Student: The target is the protein with UniProt accession B3QQE0, with this sequence: MKINLDRTSSGFCIGVQGTIHVAEEKLNQSGELYCLGDVVHNEVEVKRLEALGMETIDIPAFEELRDAEVLIRAHGEPPSTYETARRNNLAITDTTCPVVAKLQKTAKMLHQLGYQVIIYGKKIHPEVIGINGQCNDEGVVIKHPDLSDEAEIAPLDLGRKTALISQTTMDVPGFYELKKNLEKLFAEHGHRNPGTKSGEWMAVRDIDITSEKTGGRAMPELVYKDTICRQVSSRNGKLRDFALANDCIVFAAGRKSSNGQVLYSICKDANPHSYFIEDVDEIQPEWFVGENGKPVESVGICGATSTPMWLLEKVANYIGKTFGDDSGNPDA

The starting binder is a nanobody: EVQLVESGGGVVQPGRSLRLSCAASGFTFSQFTMHWVRQAPGKGLEWIGWIWRSGDTFYNPSLKSLVTISRDDSTNTLYLQMNSLRAEDTAIYYCARDYLMGFSEGFDYWGKGTLVTVSS

Here is the predicted structure of the unmutated complex.
Amino acid sequence: MKINLDRTSSGFCIGVQGTIHVAEEKLNQSGELYCLGDVVHNEVEVKRLEALGMETIDIPAFEELRDAEVLIRAHGEPPSTYETARRNNLAITDTTCPVVAKLQKTAKMLHQLGYQVIIYGKKIHPEVIGINGQCNDEGVVIKHPDLSDEAEIAPLDLGRKTALISQTTMDVPGFYELKKNLEKLFAEHGHRNPGTKSGEWMAVRDIDITSEKTGGRAMPELVYKDTICRQVSSRNGKLRDFALANDCIVFAAGRKSSNGQVLYSICKDANPHSYFIEDVDEIQPEWFVGENGKPVESVGICGATSTPMWLLEKVANYIGKTFGDDSGNPDA
Amino acid sequence: EVQLVESGGGVVQPGRSLRLSCAASGFTFSQFTMHWVRQAPGKGLEWIGWIWRSGDTFYNPSLKSLVTISRDDSTNTLYLQMNSLRAEDTAIYYCARDYLMGFSEGFDYWGKGTLVTVSS
Repeated sequence: MKINLDRTSSGFCIGVQGTIHVAEEKLNQSGELYCLGDVVHNEVEVKRLEALGMETIDIPAFEELRDAEVLIRAHGEPPSTYETARRNNLAITDTTCPVVAKLQKTAKMLHQLGYQVIIYGKKIHPEVIGINGQCNDEGVVIKHPDLSDEAEIAPLDLGRKTALISQTTMDVPGFYELKKNLEKLFAEHGHRNPGTKSGEWMAVRDIDITSEKTGGRAMPELVYKDTICRQVSSRNGKLRDFALANDCIVFAAGRKSSNGQVLYSICKDANPHSYFIEDVDEIQPEWFVGENGKPVESVGICGATSTPMWLLEKVANYIGKTFGDDSGNPDA
Repeated sequence: EVQLVESGGGVVQPGRSLRLSCAASGFTFSQFTMHWVRQAPGKGLEWIGWIWRSGDTFYNPSLKSLVTISRDDSTNTLYLQMNSLRAEDTAIYYCARDYLMGFSEGFDYWGKGTLVTVSS
């Protein structure tokens, strides 16, 4: 039984790597660190860092905390979090992913230019909360690209100049489906960019939005920017290929990870013999037995952008030791 | 307009240290994460590291012990300190702001670069 570990499209994205690095450095220095929310959506990794002295706090605890150091995780935080930190004399270690920070600036500038900002994303997700905070919480969050949820679209002002952006971890096809449906909805209300037959919205770049010399000059009434991180979204195709290349897939992620659930569904769609775990204790022996009662020929091990590589290596070692012909040789 | 101007490059002997500067203008420098990247002759872009608004840093693991990034928000200046320079550190060094879709695809804003040649 060959064990294939996906080292290229699984494990922490660079933004999460940076956050974890800073957290470990601070913990090595002082033995204590508060983190606002789970540092990463992976309970196994959170418990590891808590054993080093990290304390995960929620918003109520943060609001009462004084004279302490608090880590801001890769997802970022709204402006109100930083205002509370200043009032409470908190030292902020801000590890907001640079991609998320850029998106927050884009959202702020679009809002300041008078755009109604639509955010393709999950309303309760920390990243979306941070982005919408840049829009004074006036952003319209839409999760369902087909516009089937009336409560999501009810806040829309169809006559107002409008900009569509996305949470960085959403799916690309869904973003463009939403764009197309919004174009139709606004056009049916009589709102189109001048000179367009189909009512298409204009793609804009950050330089068009944020140039201080141009001041956001003469942008059209209806615009969009595809803010989905391609380093994250490019994993979908690579993961599908990986799932197809193995007889059995073991996918490790935290159950709270939105990216983890999306990637697992891609694995399952490509290979029905895909199994979700958080840690090795969830592994079942029958997953590795083929139709002939012999071990499957290959096992692929993969995970999400919130899954640490050390955990994927632990899974590979466990499977190789427990079910393999050549125990102790799990690395690909 | 956003401008990033690198300086401090030149010819330096192996084993020596060098400090590069990046003068930033046209934006509120203190509100941005800033980056250093380099390009050796005939090679692609190599990310060196970044520095958050807080002053915390994250480095390419292969360069972590050789470089230090710092910032001075009062002068809108980004710095790269390089130590124990080797011939393979010969490259054009760029400071940068804001990714285009990923590190290897470049940045929205980066300077013209400053050449560092490590030669005896």

How does it sit on the target?

Tutor: Every structure and outcome here is a prediction, with no binding measurements behind it. Numbering is sequential along each chain, not by an antibody scheme.

The binder's Trp47, Trp50 and Phe58 gather around target Ile14, while its Trp52 and Asp56 lie against target Val22. Binder Thr33, His35, Trp50 and Tyr99 meet target Pro98. Salt bridges join binder Asp56 to target Lys26 and binder Asp108 to target Lys102.

Student: Is the Gly26→Arg + Trp50→Ile + Gly102→Leu variant a stronger or weaker binder than the starting design?

Tutor: Much weaker, by prediction. In the starting binder, Gly26 in CDR1 has no steady contact, Gly102 in CDR3 grazes target Gln231, and Trp50 in CDR2 spans target Ile14 and Pro98. The variant has no reliable pose. Losing the broad tryptophan ring is a plausible cause, but either glycine replacement could also matter.

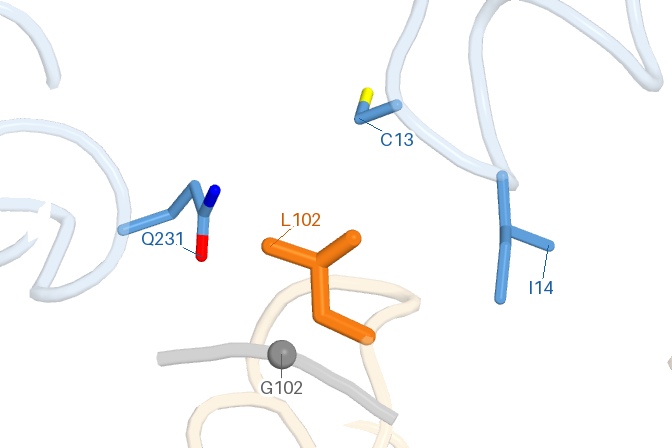
Gly102→Leu near target Cys13, Ile14 and Gln231, with the old binder laid onto the new pose, the old side chain gray, the new one orange and target residues blue. These views use one predicted model apiece and draw its polar contacts as dashes; only those that persist from model to model count as bonds in the text.

Student: Is Gln31→Tyr + Tyr99→Met a gain-of-affinity pair?

Tutor: No, it sharply reduces predicted affinity. Binder Gln31 in CDR1 only brushes target Lys105, whereas Tyr99 in CDR3 rests on the target's helical Pro98 and Val99. The variant cannot be placed with confidence. Flexible methionine may fit that patch poorly, or tyrosine may be too bulky at 31.

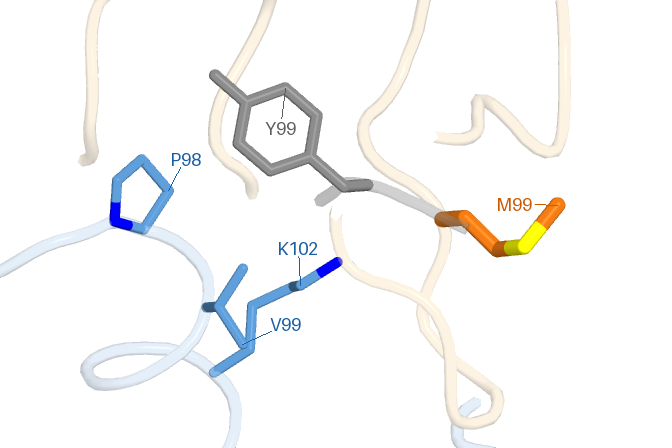
Tyr99→Met beside target Pro98, Val99 and Lys102.

Student: Does Gln31→Asp + Tyr99→Leu + Met101→Gln push affinity up or down?

Tutor: Up, by a large predicted margin, making this the current lead. At binder position 101 in CDR3, methionine only skims target Gln231. Glutamine instead hydrogen-bonds to the side chain of target Asp226 and the backbones of Asp226 and Ile228. It also lies against target Arg230, with a hydrogen bond between their backbones. Binder Glu105 gains contact with that arginine, while binder Thr33 leaves target Pro98.

The binder's Leu99 keeps the packing on target Pro98 and Val99, and its Asp31 still hardly reaches target Lys105. An amide satisfying the loop's polar groups seems the likeliest source of the gain, though no substitution is isolated here.

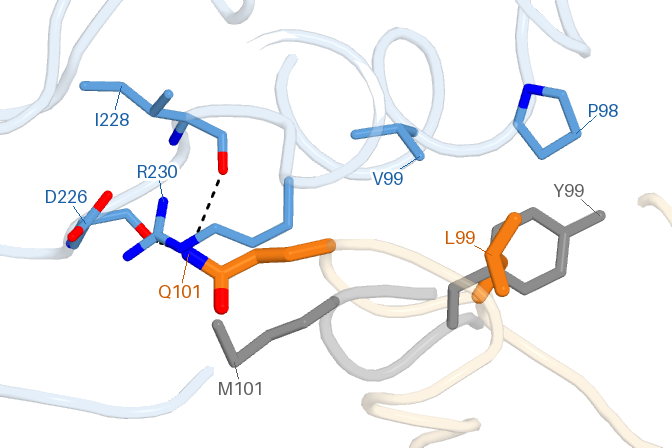
Met101→Gln and Tyr99→Leu with target Pro98, Val99, Asp226, Ile228 and Arg230.

Student: Is Asp56→Thr expected to increase the affinity of this new lead?

Tutor: No; a large decrease is expected. Binder Asp56 in CDR2 touches target Val22 and pairs with Lys26 on the same helix. Threonine removes the charge and adds a branch next to the backbone. Either could matter, and there is no dependable pose to distinguish them.

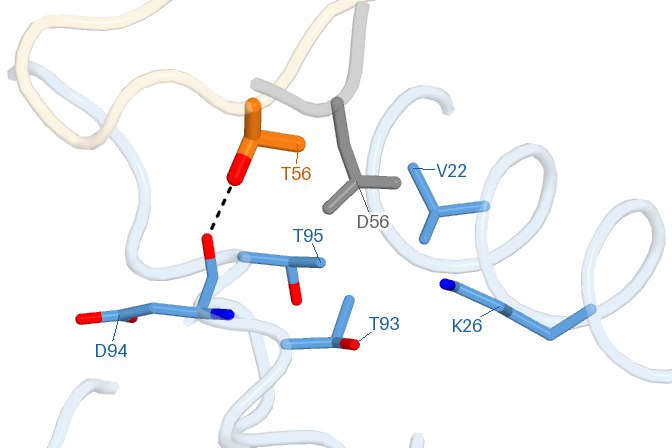
Asp56→Thr with target Val22, Lys26 and Thr93 to Thr95.

Student: Tell me whether Trp52→Lys leaves the nanobody binding better or worse than the current lead.

Tutor: Far worse, as modelled. Binder Trp52 in CDR2 covers target Gly18, Val22, Asp94 and Thr95, and hydrogen-bonds to the backbone of target Thr96. With lysine, no convincing complex emerges. A slender, charged chain probably cannot replace a flat ring between helix and strand.

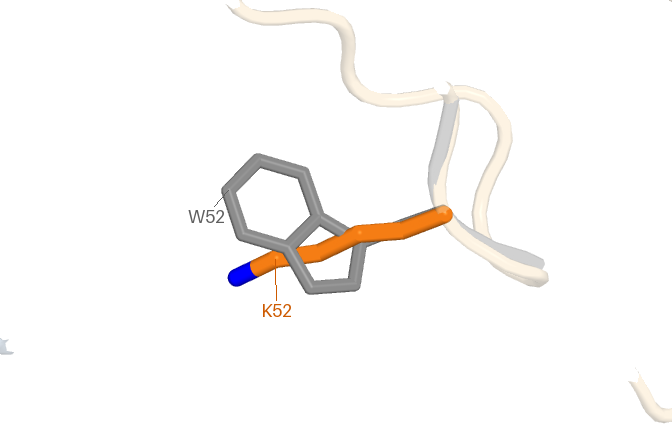
Trp52→Lys, with the old binder laid onto the new pose and no target residue close enough to draw.

Student: Is the Asp56→Arg variant stronger or weaker than the current lead?

Tutor: It is predicted to be much weaker, and its placement is uncertain. A long, positive side chain replaces the partner of target Lys26, so repulsion or crowding near target Val22 is a reasonable guess.

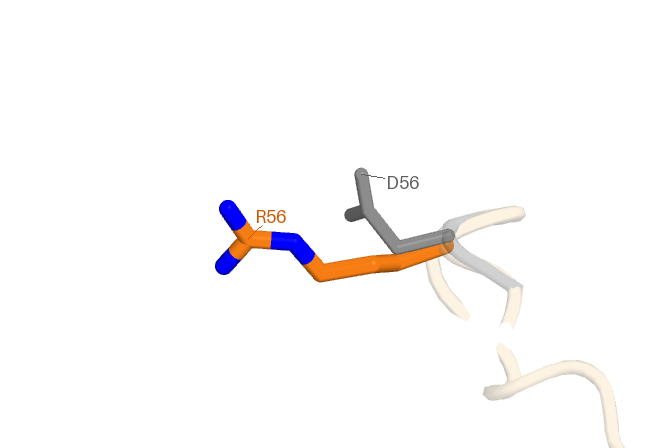
Asp56→Arg, with the old binder overlaid on the new pose and no target residue within drawing range.

Student: Is Asp56→Ser a gain-of-affinity substitution?

Tutor: Yes, predicted affinity improves slightly, and this becomes the current lead. Serine stays against target Val22 but gives up the salt bridge to target Lys26, and binder Trp47 loses contact with target Ile14. These contacts do not explain the gain. They do suggest that the bridge is dispensable, so threonine's problem may be its branched shape.

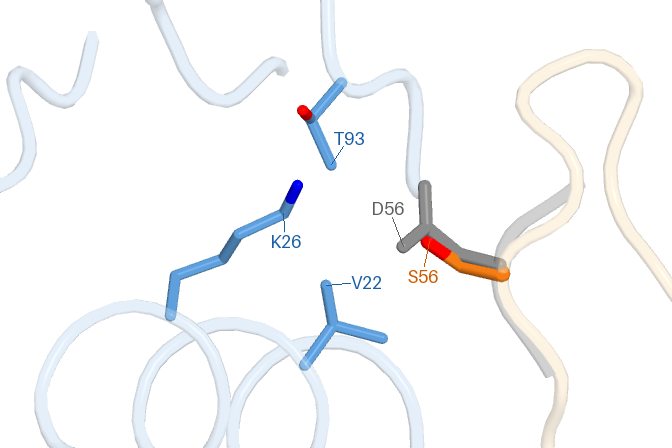
Asp56→Ser beside target Val22, Lys26 and Thr93.

Student: In your opinion, does Asp98→Glu + Gln101→Arg move affinity up or down?

Tutor: Steeply down, in the prediction. In the lead, binder Asp98 packs and forms a salt bridge with target Lys102, and binder Gln101 holds the target's Asp226 to Arg230 stretch. The variant lacks a trustworthy pose. Arginine may not reproduce the amide's hydrogen bonds, although glutamate's extra length could contribute too.

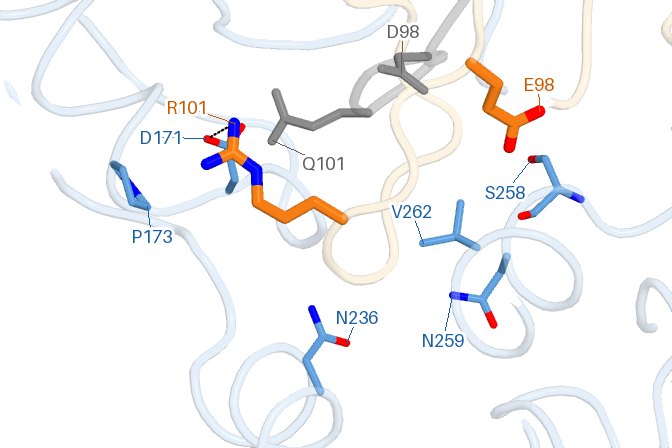
Gln101→Arg and Asp98→Glu, with the old binder laid onto the new pose, near target Asp171, Pro173, Asn236, Ser258, Asn259 and Val262.

Student: Is Trp52→Asn expected to increase affinity?

Tutor: No; a large drop is expected, with no settled binding arrangement. Asparagine can donate a hydrogen bond, as tryptophan does to target Thr96, but is probably too small and polar to cover target Val22 and Thr95.

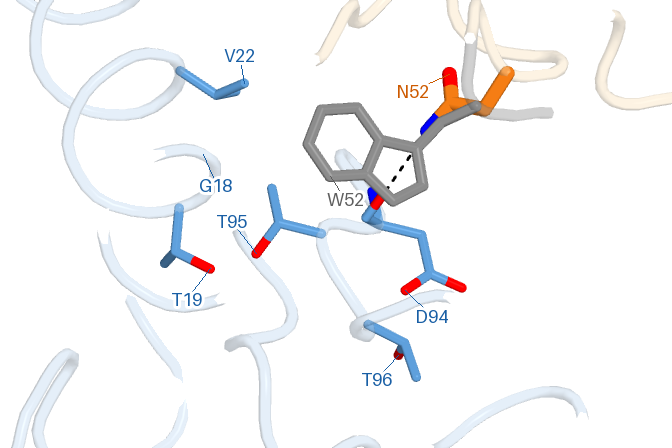
Trp52→Asn among target Gly18, Thr19, Val22 and Asp94 to Thr96.

Student: Does Trp52→Gln leave binding better or worse than in the current lead?

Tutor: Much worse, as computed. Glutamine reaches farther than asparagine, yet it also yields no reliable pose. That suggests the surface around target Val22 needs the ring's packing more than a hydrogen-bond donor.

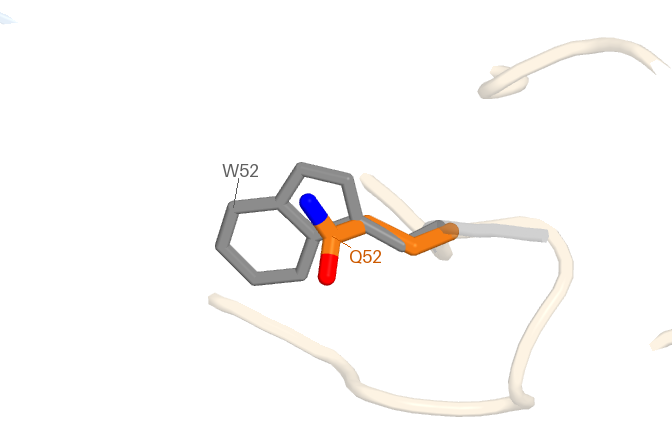
Trp52→Gln, with the old binder superimposed on the new pose and no target residue near enough to show.

Student: Is the Phe32→Tyr + Trp52→Tyr variant a stronger or weaker binder than the current lead?

Tutor: Slightly stronger in the prediction, so both substitutions carry forward. Binder Tyr32 in CDR1 lies against target Lys105, as phenylalanine does. Binder Tyr52 retains target Val22 and Thr95, but loses the packing on Gly18 and Asp94 and the hydrogen bond to Thr96. Binder Trp47 regains target Ile14, while binder Arg53 comes near the similarly charged target Lys105.

Neither substitution can take sole credit, but an aromatic ring at 52 appears sufficient without that hydrogen bond.

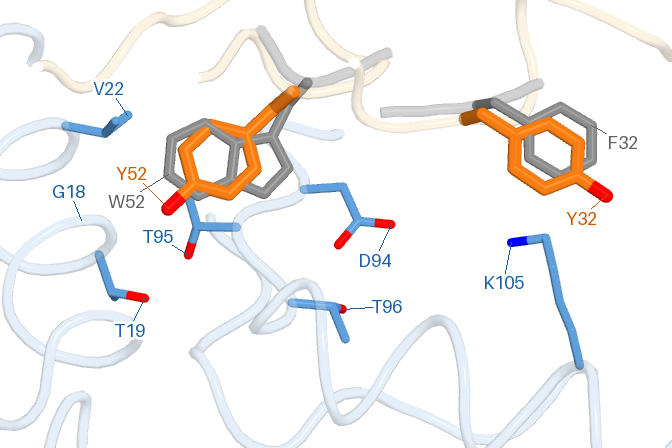
Trp52→Tyr and Phe32→Tyr with target Gly18, Thr19, Val22, Asp94 to Thr96 and Lys105.

Student: Does Ser56→Val + Asp98→Tyr bring a gain of affinity?

Tutor: No, it greatly reduces modelled affinity. The lead's Ser56 touches target Val22 and its Asp98 touches target Lys102; the variant's contacts are uncertain. Valine branches like threonine, which fits a shape restriction at 56. However, replacing an acid beside a lysine with a bulky ring could also be responsible.

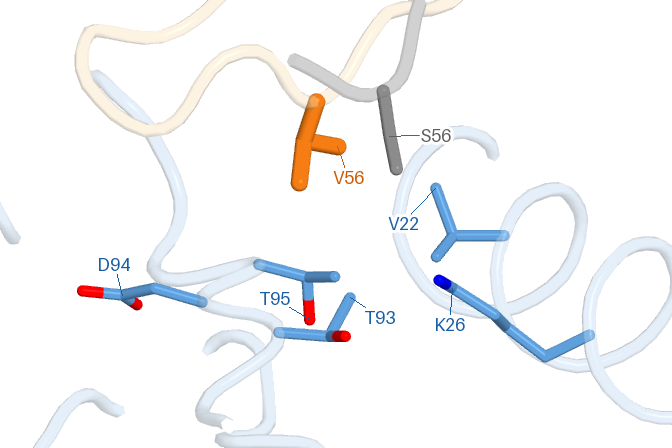
Ser56→Val with target Val22, Lys26 and Thr93 to Thr95.

Student: Which way does Tyr32→Glu push affinity?

Tutor: Neither direction, it seems: predicted binding is about equal, and the lead keeps Tyr32. Glutamate still lies against target Lys105 and adds a salt bridge to it, as does binder Asp98. Binder Arg97 replaces Arg53 as the positive charge near that lysine, and binder Thr33 regains target Pro98. The cost of stripping water from the charges may cancel the benefit of pairing them.

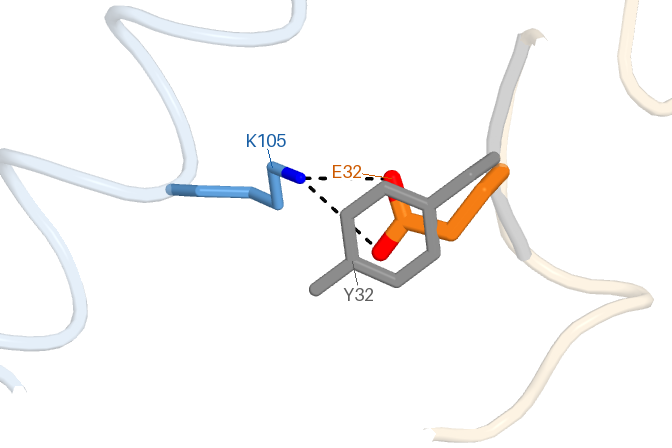
Tyr32→Glu beside target Lys105.

Student: Is Gln101→Ile expected to increase affinity?

Tutor: No; a large decrease is expected, and no dependable pose remains. Isoleucine's side chain cannot make glutamine's hydrogen bonds to target Asp226 and Ile228. As a lone substitution, it supports the inference that this polar fit matters.

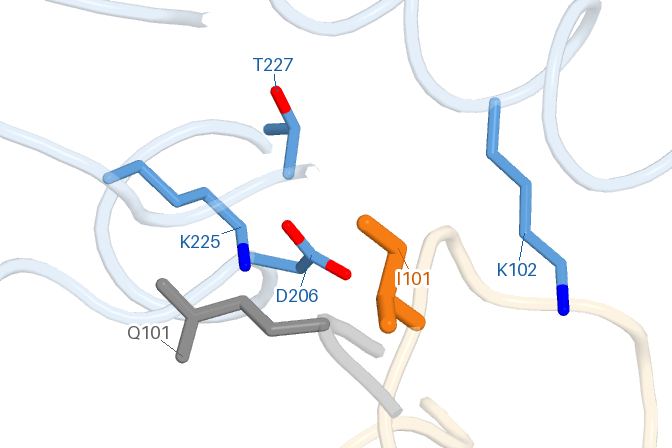
Gln101→Ile, with the old binder laid onto the new pose, near target Lys102, Asp206, Lys225 and Thr227.

Student: Which variant ranks highest overall?

Tutor: The one carrying Gln31→Asp + Phe32→Tyr + Trp52→Tyr + Asp56→Ser + Tyr99→Leu + Met101→Gln. It has a confidently modelled interface and is predicted to bind far better than the start. Its sequence is: EVQLVESGGGVVQPGRSLRLSCAASGFTFSDYTMHWVRQAPGKGLEWIGWIYRSGSTFYNPSLKSLVTISRDDSTNTLYLQMNSLRAEDTAIYYCARDLLQGFSEGFDYWGKGTLVTVSS

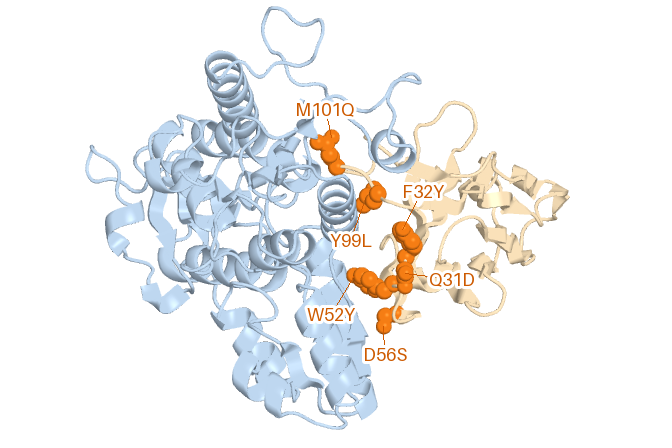
The whole final complex, with the target pale blue, the binder pale orange and side chains that differ from the start as orange spheres.

Student: What does this target want from a binder?

Tutor: The predictions favor glutamine at binder position 101, hydrogen-bonding to the target's Asp226 and Ile228, and an aromatic ring at 52 against target Val22 and Thr95. They favor a small residue at 56, with serine slightly ahead of aspartate. Position 32 accepts tyrosine or glutamate beside target Lys105.

The best variant also has Trp50 and Phe58 on target Ile14, Leu99 on target Pro98 and Val99, and Asp98 and Asp108 by target Lys102, though their individual contributions are not isolated.

The predictions argue against lysine or amides at 52, threonine or arginine at 56, and isoleucine at 101. Overall, they favor matching shape and well-placed hydrogen bonds over simply adding salt bridges.